# A minibinder against a TPA1/OFD1 domain protein

The target is a prolyl 3,4-dihydroxylase TPA1/OFD1 N-terminal domain-containing protein from Enterobacterales, possibly represented here by a single domain.

Target sequence: MLKNLWKSEMEIFPFNHFFCNSCISSNVTEGILQWLISTNSWKRVNEYFYDQYEFSLYDAKLPDEILFLKEDFFCDELKSFIENKFDVVLKNKVDIVAHKLISGDKIKIHNDFIEGQESHRILFHFNKNWKEENGGYFMIFSKDEPESLEKIIPPLHGSVQGFEISQNSHHAVSQVYDFERYTVIYSFYRKGNENI

Starting binder, 90 residues: NDEEKFKEIVEEIKERLKEEMKEMGINSEEVEEVLEKLMKVVFRAFRSFLDINSDDDDDDDDDDEEEEEKIKKLFVKAFEIMLKQLIKEK

Backbone model:
Amino acid sequence: MLKNLWKSEMEIFPFNHFFCNSCISSNVTEGILQWLISTNSWKRVNEYFYDQYEFSLYDAKLPDEILFLKEDFFCDELKSFIENKFDVVLKNKVDIVAHKLISGDKIKIHNDFIEGQESHRILFHFNKNWKEENGGYFMIFSKDEPESLEKIIPPLHGSVQGFEISQNSHHAVSQVYDFERYTVIYSFYRKGNENI
Amino acid sequence: NDEEKFKEIVEEIKERLKEEMKEMGINSEEVEEVLEKLMKVVFRAFRSFLDINSDDDDDDDDDDEEEEEKIKKLFVKAFEIMLKQLIKEK
């Protein structure tokens, strides 16, 4: 299921992150995508730096075939992966939220950093038939400035990415065009009193 | 409009971009097609970061020239990043 995730290479500049191009098997990604398309759980959120649909997987009814997304064996494997790759100890707490950006939606540069809160994030992308023209690129910056752009990651179907959240974890999502961009996000919390 | 201003900026550096594409291994016969595709993708990806005004501004102010140069630099950087990642993924 998580093939090649453990083979992914860590990048440390401009902040700790990884990307796995073909991480999830095609039959699993199709099942999850069909559920994301059909579910009634989406809630529109409008904030100063982003507009999107979202919901917690804990507030939704999942089909039996994808219940594993919330099960301990899967969450513990992701936890172990983050602990190994980032050399960190995590709390048992995990939050799982689905995101959908539609045409016109974007997320401005931000770092997500809040002292004592989420320290690591894993993003699973479910974007069948995505094309470069559809946008929705994950953008990585070295500063809170557009000119500091360092990396551009396409939201490829079945791909996985993740990063450490810090004061320096500047990132954005480019505007989406003629597409519905789906992501499932696992949020982990460093054990202790702060993000490092 | 933003799209027309963007095309003017790219046209000024077009030959540099083509040469970089050839140096990175894009087939000479495909350079124009890849350039056109990447121009559209880069513009769409970065329009929210480009401070491109409409065509109603006169180009007789030093601040306008400085802003145009920043836009060119951002565009070239974004184009090069996307091109390198496209080639690496192949």

The site includes the target's acidic helical residues E132 and E133, strand residues such as Y137, M139 and I152, and loops bearing P146, L149 and Y177. The binder meets it with helices 2 and 3. Every structure and effect on binding here is a computed estimate, presumably sensible but never measured. Each mutant is made from the best design so far, the incumbent, and compared with it.

## The hydrophobic patch and its acidic borders

Q: What does F49→K do in binder helix 2?

A: It is predicted to diminish binding sharply, so the starting design stays. The binder's F49 rests against target I109, M139 and A172, whereas the lysine mutant cannot be placed reliably on the target. A charge probably suits this nonpolar patch poorly.

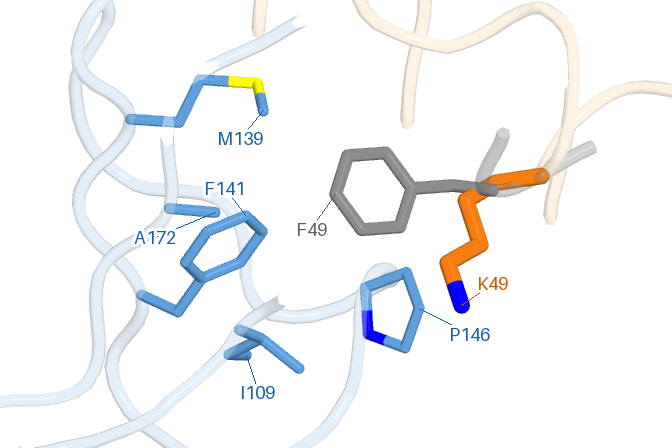
F49→K is shown with the old side chain in gray, the new one in orange, and target residues including I109, M139 and A172 in blue. Only one of the repeated predictions is pictured each time, with dashes for its possible hydrogen bonds; the text counts only contacts that most of the models share.

Q: How does E36→K/K40→I/K70→R fare?

A: It ranks higher and becomes the incumbent. None of the old side chains touched the target consistently. Now binder I40 lies against target E132 and E133, and binder R70 forms a salt bridge with target E147, while position 36 stays uninvolved. Either new contact could outweigh the few lost elsewhere, but their effects cannot be separated.

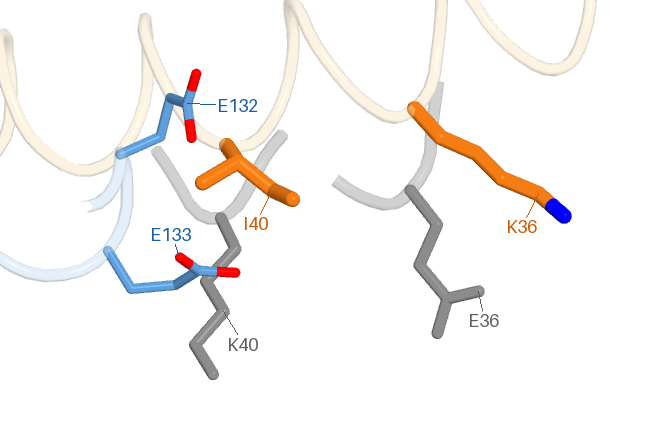
K40→I and E36→K are shown with target E132 and E133.

Q: What follows from V41→I/K77→R/I81→V?

A: The mutant is predicted to bind more tightly, and all three edits are kept. Binder positions 41 and 81 retain their partners. At binder position 77, lysine hydrogen-bonded to the backbone of target E147; arginine bonds to that of target L149 and adds a salt bridge with E150. This charge pairing may help, though it is not tested alone.

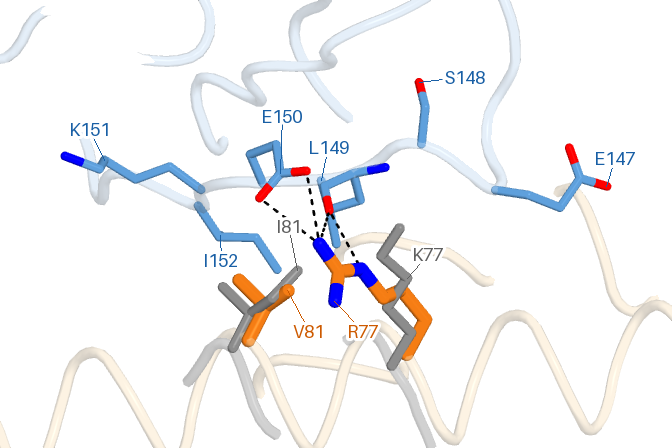
I81→V and K77→R appear beside the target stretch from E147 to I152.

## Around the target's Y137

Q: What is the effect of R44→V?

A: It is predicted to boost binding and is carried forward. The binder gives up a hydrogen bond to the backbone of target E133, but valine still touches E133 and Y177 and adds Y137. A compact nonpolar side chain seems to fit beside these target tyrosines better than a long, charged one.

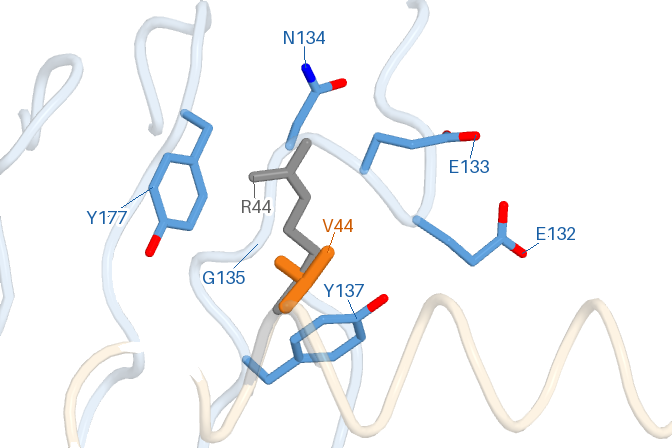
R44→V is drawn among target residues including E133, Y137 and Y177.

Q: Where does I41→L/R47→M rank?

A: Far lower, so neither edit is kept. Binder L41 holds on to target Y137 but loses E132, and binder M47 only grazes target Y177, against which the arginine rested. Contacts gained by binder S48 and F49 apparently do not compensate. Either edit could be responsible.

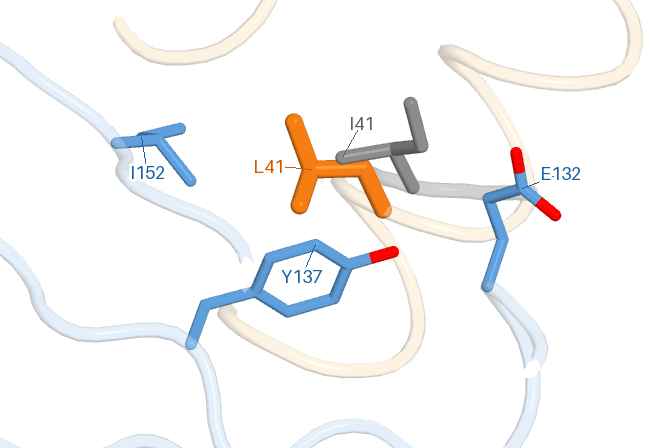
I41→L is shown with target E132, Y137 and I152.

Q: How does A45→W/L74→I compare with the incumbent?

A: It is a much poorer predicted binder and is dropped. Binder position 45 trades target Y137 for M139 and L149, the very partners that binder F46 now loses. Binder I74 keeps target P146 and adds E147. The bulky tryptophan plausibly displaces its own neighbor from the hydrophobic patch.

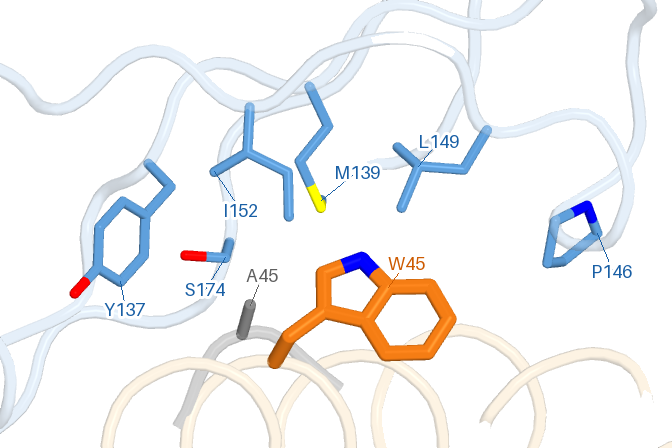
A45→W appears among target residues including Y137, M139 and L149.

Q: What happens with I41→S?

A: Predicted binding weakens greatly, and isoleucine stays. The binder's serine touches target Y137 and even hydrogen-bonds to it, but no longer reaches target E132. This lone edit suggests that a polar bond cannot replace isoleucine's nonpolar bulk here.

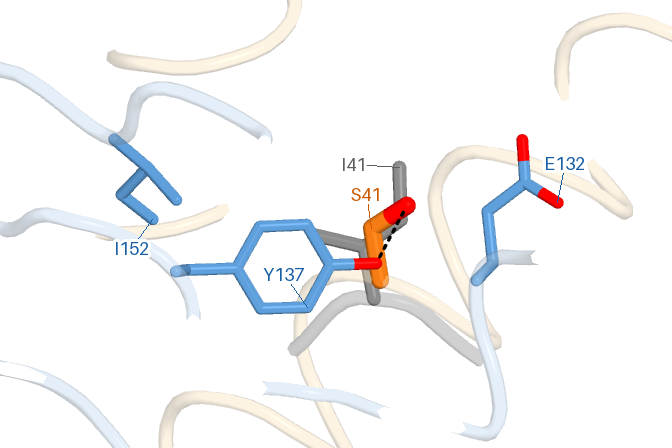
I41→S is drawn beside target E132, Y137 and I152.

Q: What does V44→A/L74→I do?

A: It yields a better predicted binder, the new incumbent. Binder A44 keeps target E133 but lets go of Y137 and Y177. Meanwhile binder I74 adds target E147, and binder S48 meets target Q175. The contacts do not show which edit helps. Since L74→I is acceptable here, tryptophan looks the likelier culprit in A45→W/L74→I.

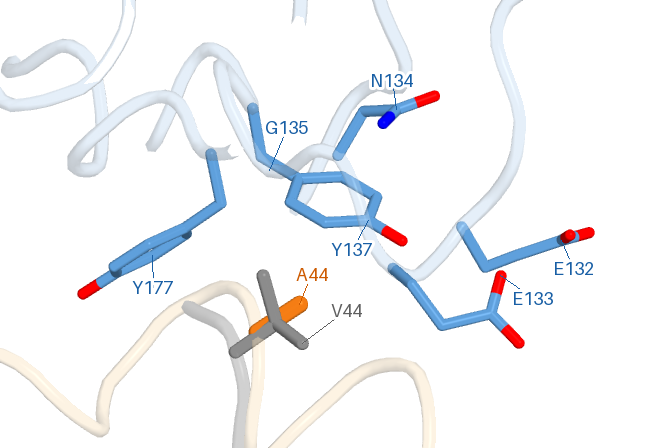
V44→A is shown with target residues including E133, Y137 and Y177.

## The target's P146–I152 stretch and the binder's periphery

Q: How does A45→Y/F46→W/R77→Y fare?

A: It ranks far lower and is set aside. Binder Y45 leaves target Y137 for M139, P146 and L149, binder W46 has no lasting contact, and the whole binder shifts. Binder Y77 keeps the backbone bond to target L149 but replaces the salt bridge to E150 with a hydrogen bond. Crowding and the lost charge may both contribute.

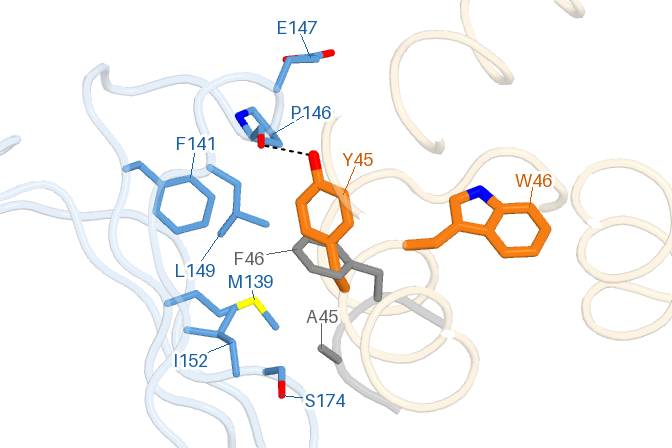
A45→Y and F46→W appear with target residues including M139, P146 and L149.

Q: What comes of I41→Q/R70→H/R77→E?

A: This mutant is predicted to bind more weakly, leaving the incumbent in place. Binder Q41 loses target Y137, and binder H70 offers target E147 a hydrogen bond instead of a salt bridge. Binder E77 loses target L149 and E150 and merely brushes E147. Glutamate is probably unwelcome beside these acidic residues, although all three edits remove something.

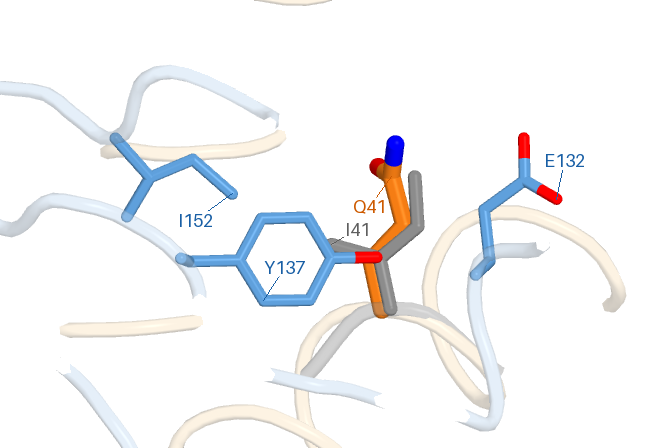
I41→Q is shown beside target E132, Y137 and I152.

Q: What is the effect of E8→K/K84→R?

A: Predicted binding is essentially unchanged, and the incumbent stays. Binder position 8, in helix 1, and position 84, in helix 3, make no persistent target contact before or after, which probably explains the indifference.

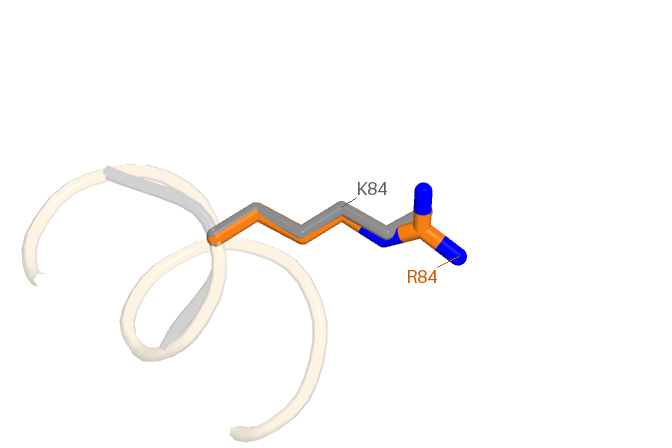
K84→R is shown with no target residue near enough to draw.

Q: Where does I74→V/R77→Y rank?

A: Far below the incumbent, so it is discarded. Binder V74 keeps target E147 but loses P146. Binder Y77 lies along target E147, S148 and L149, without arginine's backbone hydrogen bond or its salt bridge to target E150. Every replacement of binder R77 accompanies a drop, though always alongside other edits.

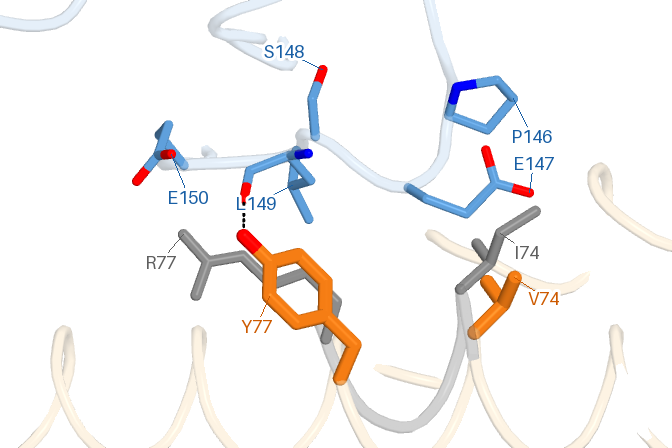
R77→Y and I74→V appear along the target stretch from P146 to E150.

## Across the target's Y177, I152 and M139

Q: What does R47→N/Q85→A do?

A: The pair is predicted to diminish binding greatly and is not kept. Binder N47 scarcely reaches target Y177. Binder A85 loses glutamine's contacts with target K151 and I152, including the hydrogen bond to the I152 backbone. Both new side chains may be too short, but their shares of the loss are unknown.

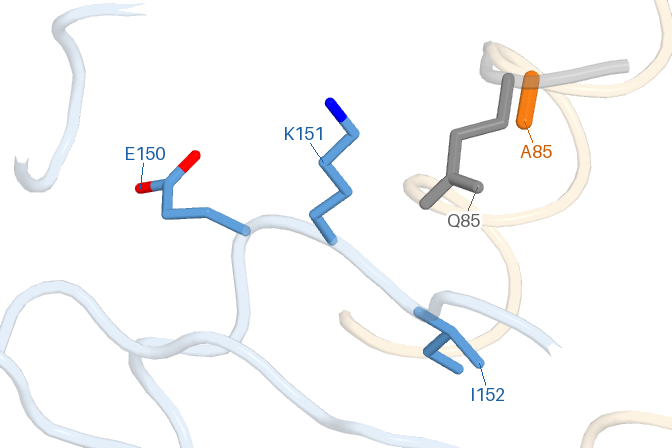
Q85→A is drawn with target E150, K151 and I152.

Q: How does F46→V/D62→E compare?

A: It is a poorer predicted binder, and the incumbent holds. Binder F46 sits against target M139 and L149, whereas valine only skims M139. Position 62, in a binder loop, has no stable target contact either way, so the missing ring is the likelier cause.

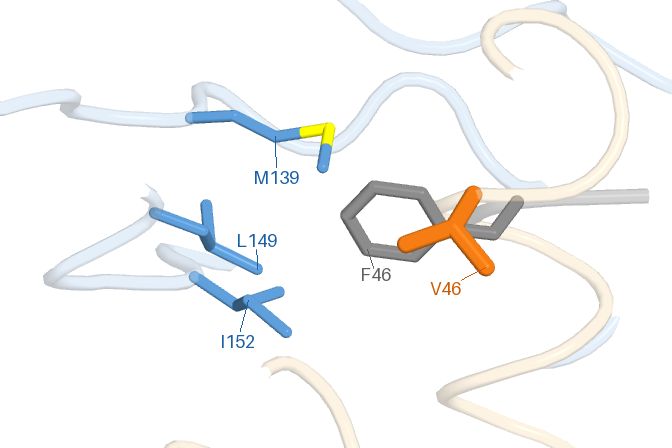
F46→V is shown with target M139, L149 and I152.

Q: What happens with A45→V/K84→R?

A: The mutant is predicted to bind far more weakly and is dropped. Binder position 45 moves from target Y137 to M139 and I152, and binder F46 again loses target M139 and L149. Binder R84 gains a salt bridge and a backbone hydrogen bond with target E150. Because E8→K/K84→R changed little, suspicion falls on valine, perhaps already too large for position 45.

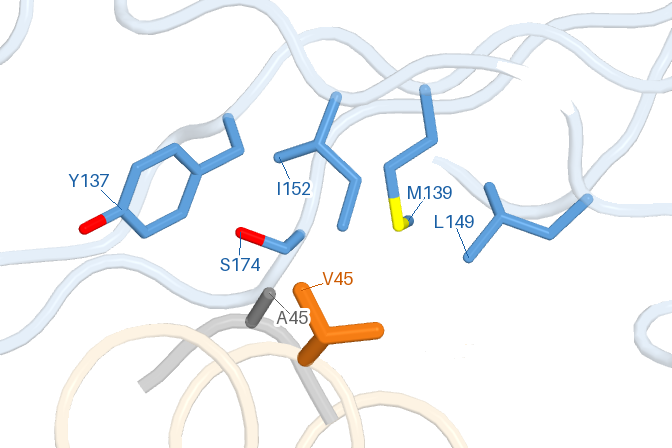
A45→V appears among target residues including Y137, M139 and I152.

## The whole interface

The best design is the incumbent established by V44→A/L74→I. It ranks far higher than the start, has a confidently predicted interface, and carries E36→K/K40→I/V41→I/R44→A/K70→R/L74→I/K77→R/I81→V.

Final sequence: NDEEKFKEIVEEIKERLKEEMKEMGINSEEVEEVLKKLMIIVFAAFRSFLDINSDDDDDDDDDDEEEEERIKKIFVRAFEVMLKQLIKEK

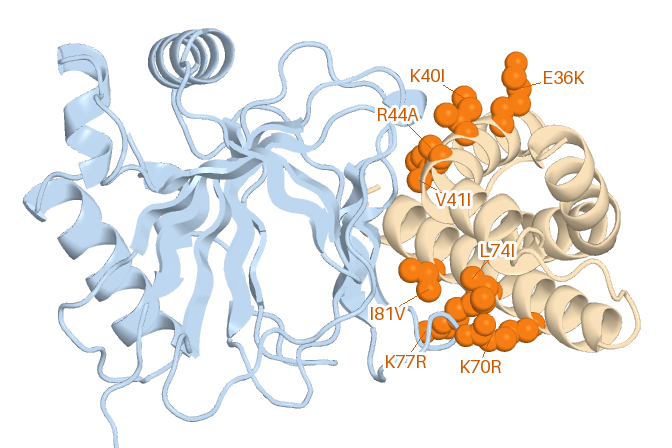
The final complex shows the target in pale blue and the binder in pale orange, with side chains that differ from the start as orange spheres.

On binder helix 2, the predictions favor a closely fitted, mostly nonpolar face. Isoleucines at 40 and 41 cover target E132, E133 and Y137, and alanines keep positions 44 and 45 small. Phenylalanine at 46 meets target M139 and L149, phenylalanine at 49 ends up against target P146, and a long arginine at 47 reaches target Y177.

On binder helix 3, they favor arginines at 70 and 77 opposite target E147 and E150, branched nonpolar side chains at 74 and 81, and glutamine at 85 bonded to the backbone of target I152. These helix 3 preferences all rest on combined edits, so each is tentative.

The predictions argue against lysine at binder position 49 and serine at 41. Less directly, they disfavor enlarging 45, resizing 46, removing the positive charge at 77, and shortening 47 and 85 together. New contacts alone do not ensure tighter predicted binding, especially when they come at a neighbor's expense.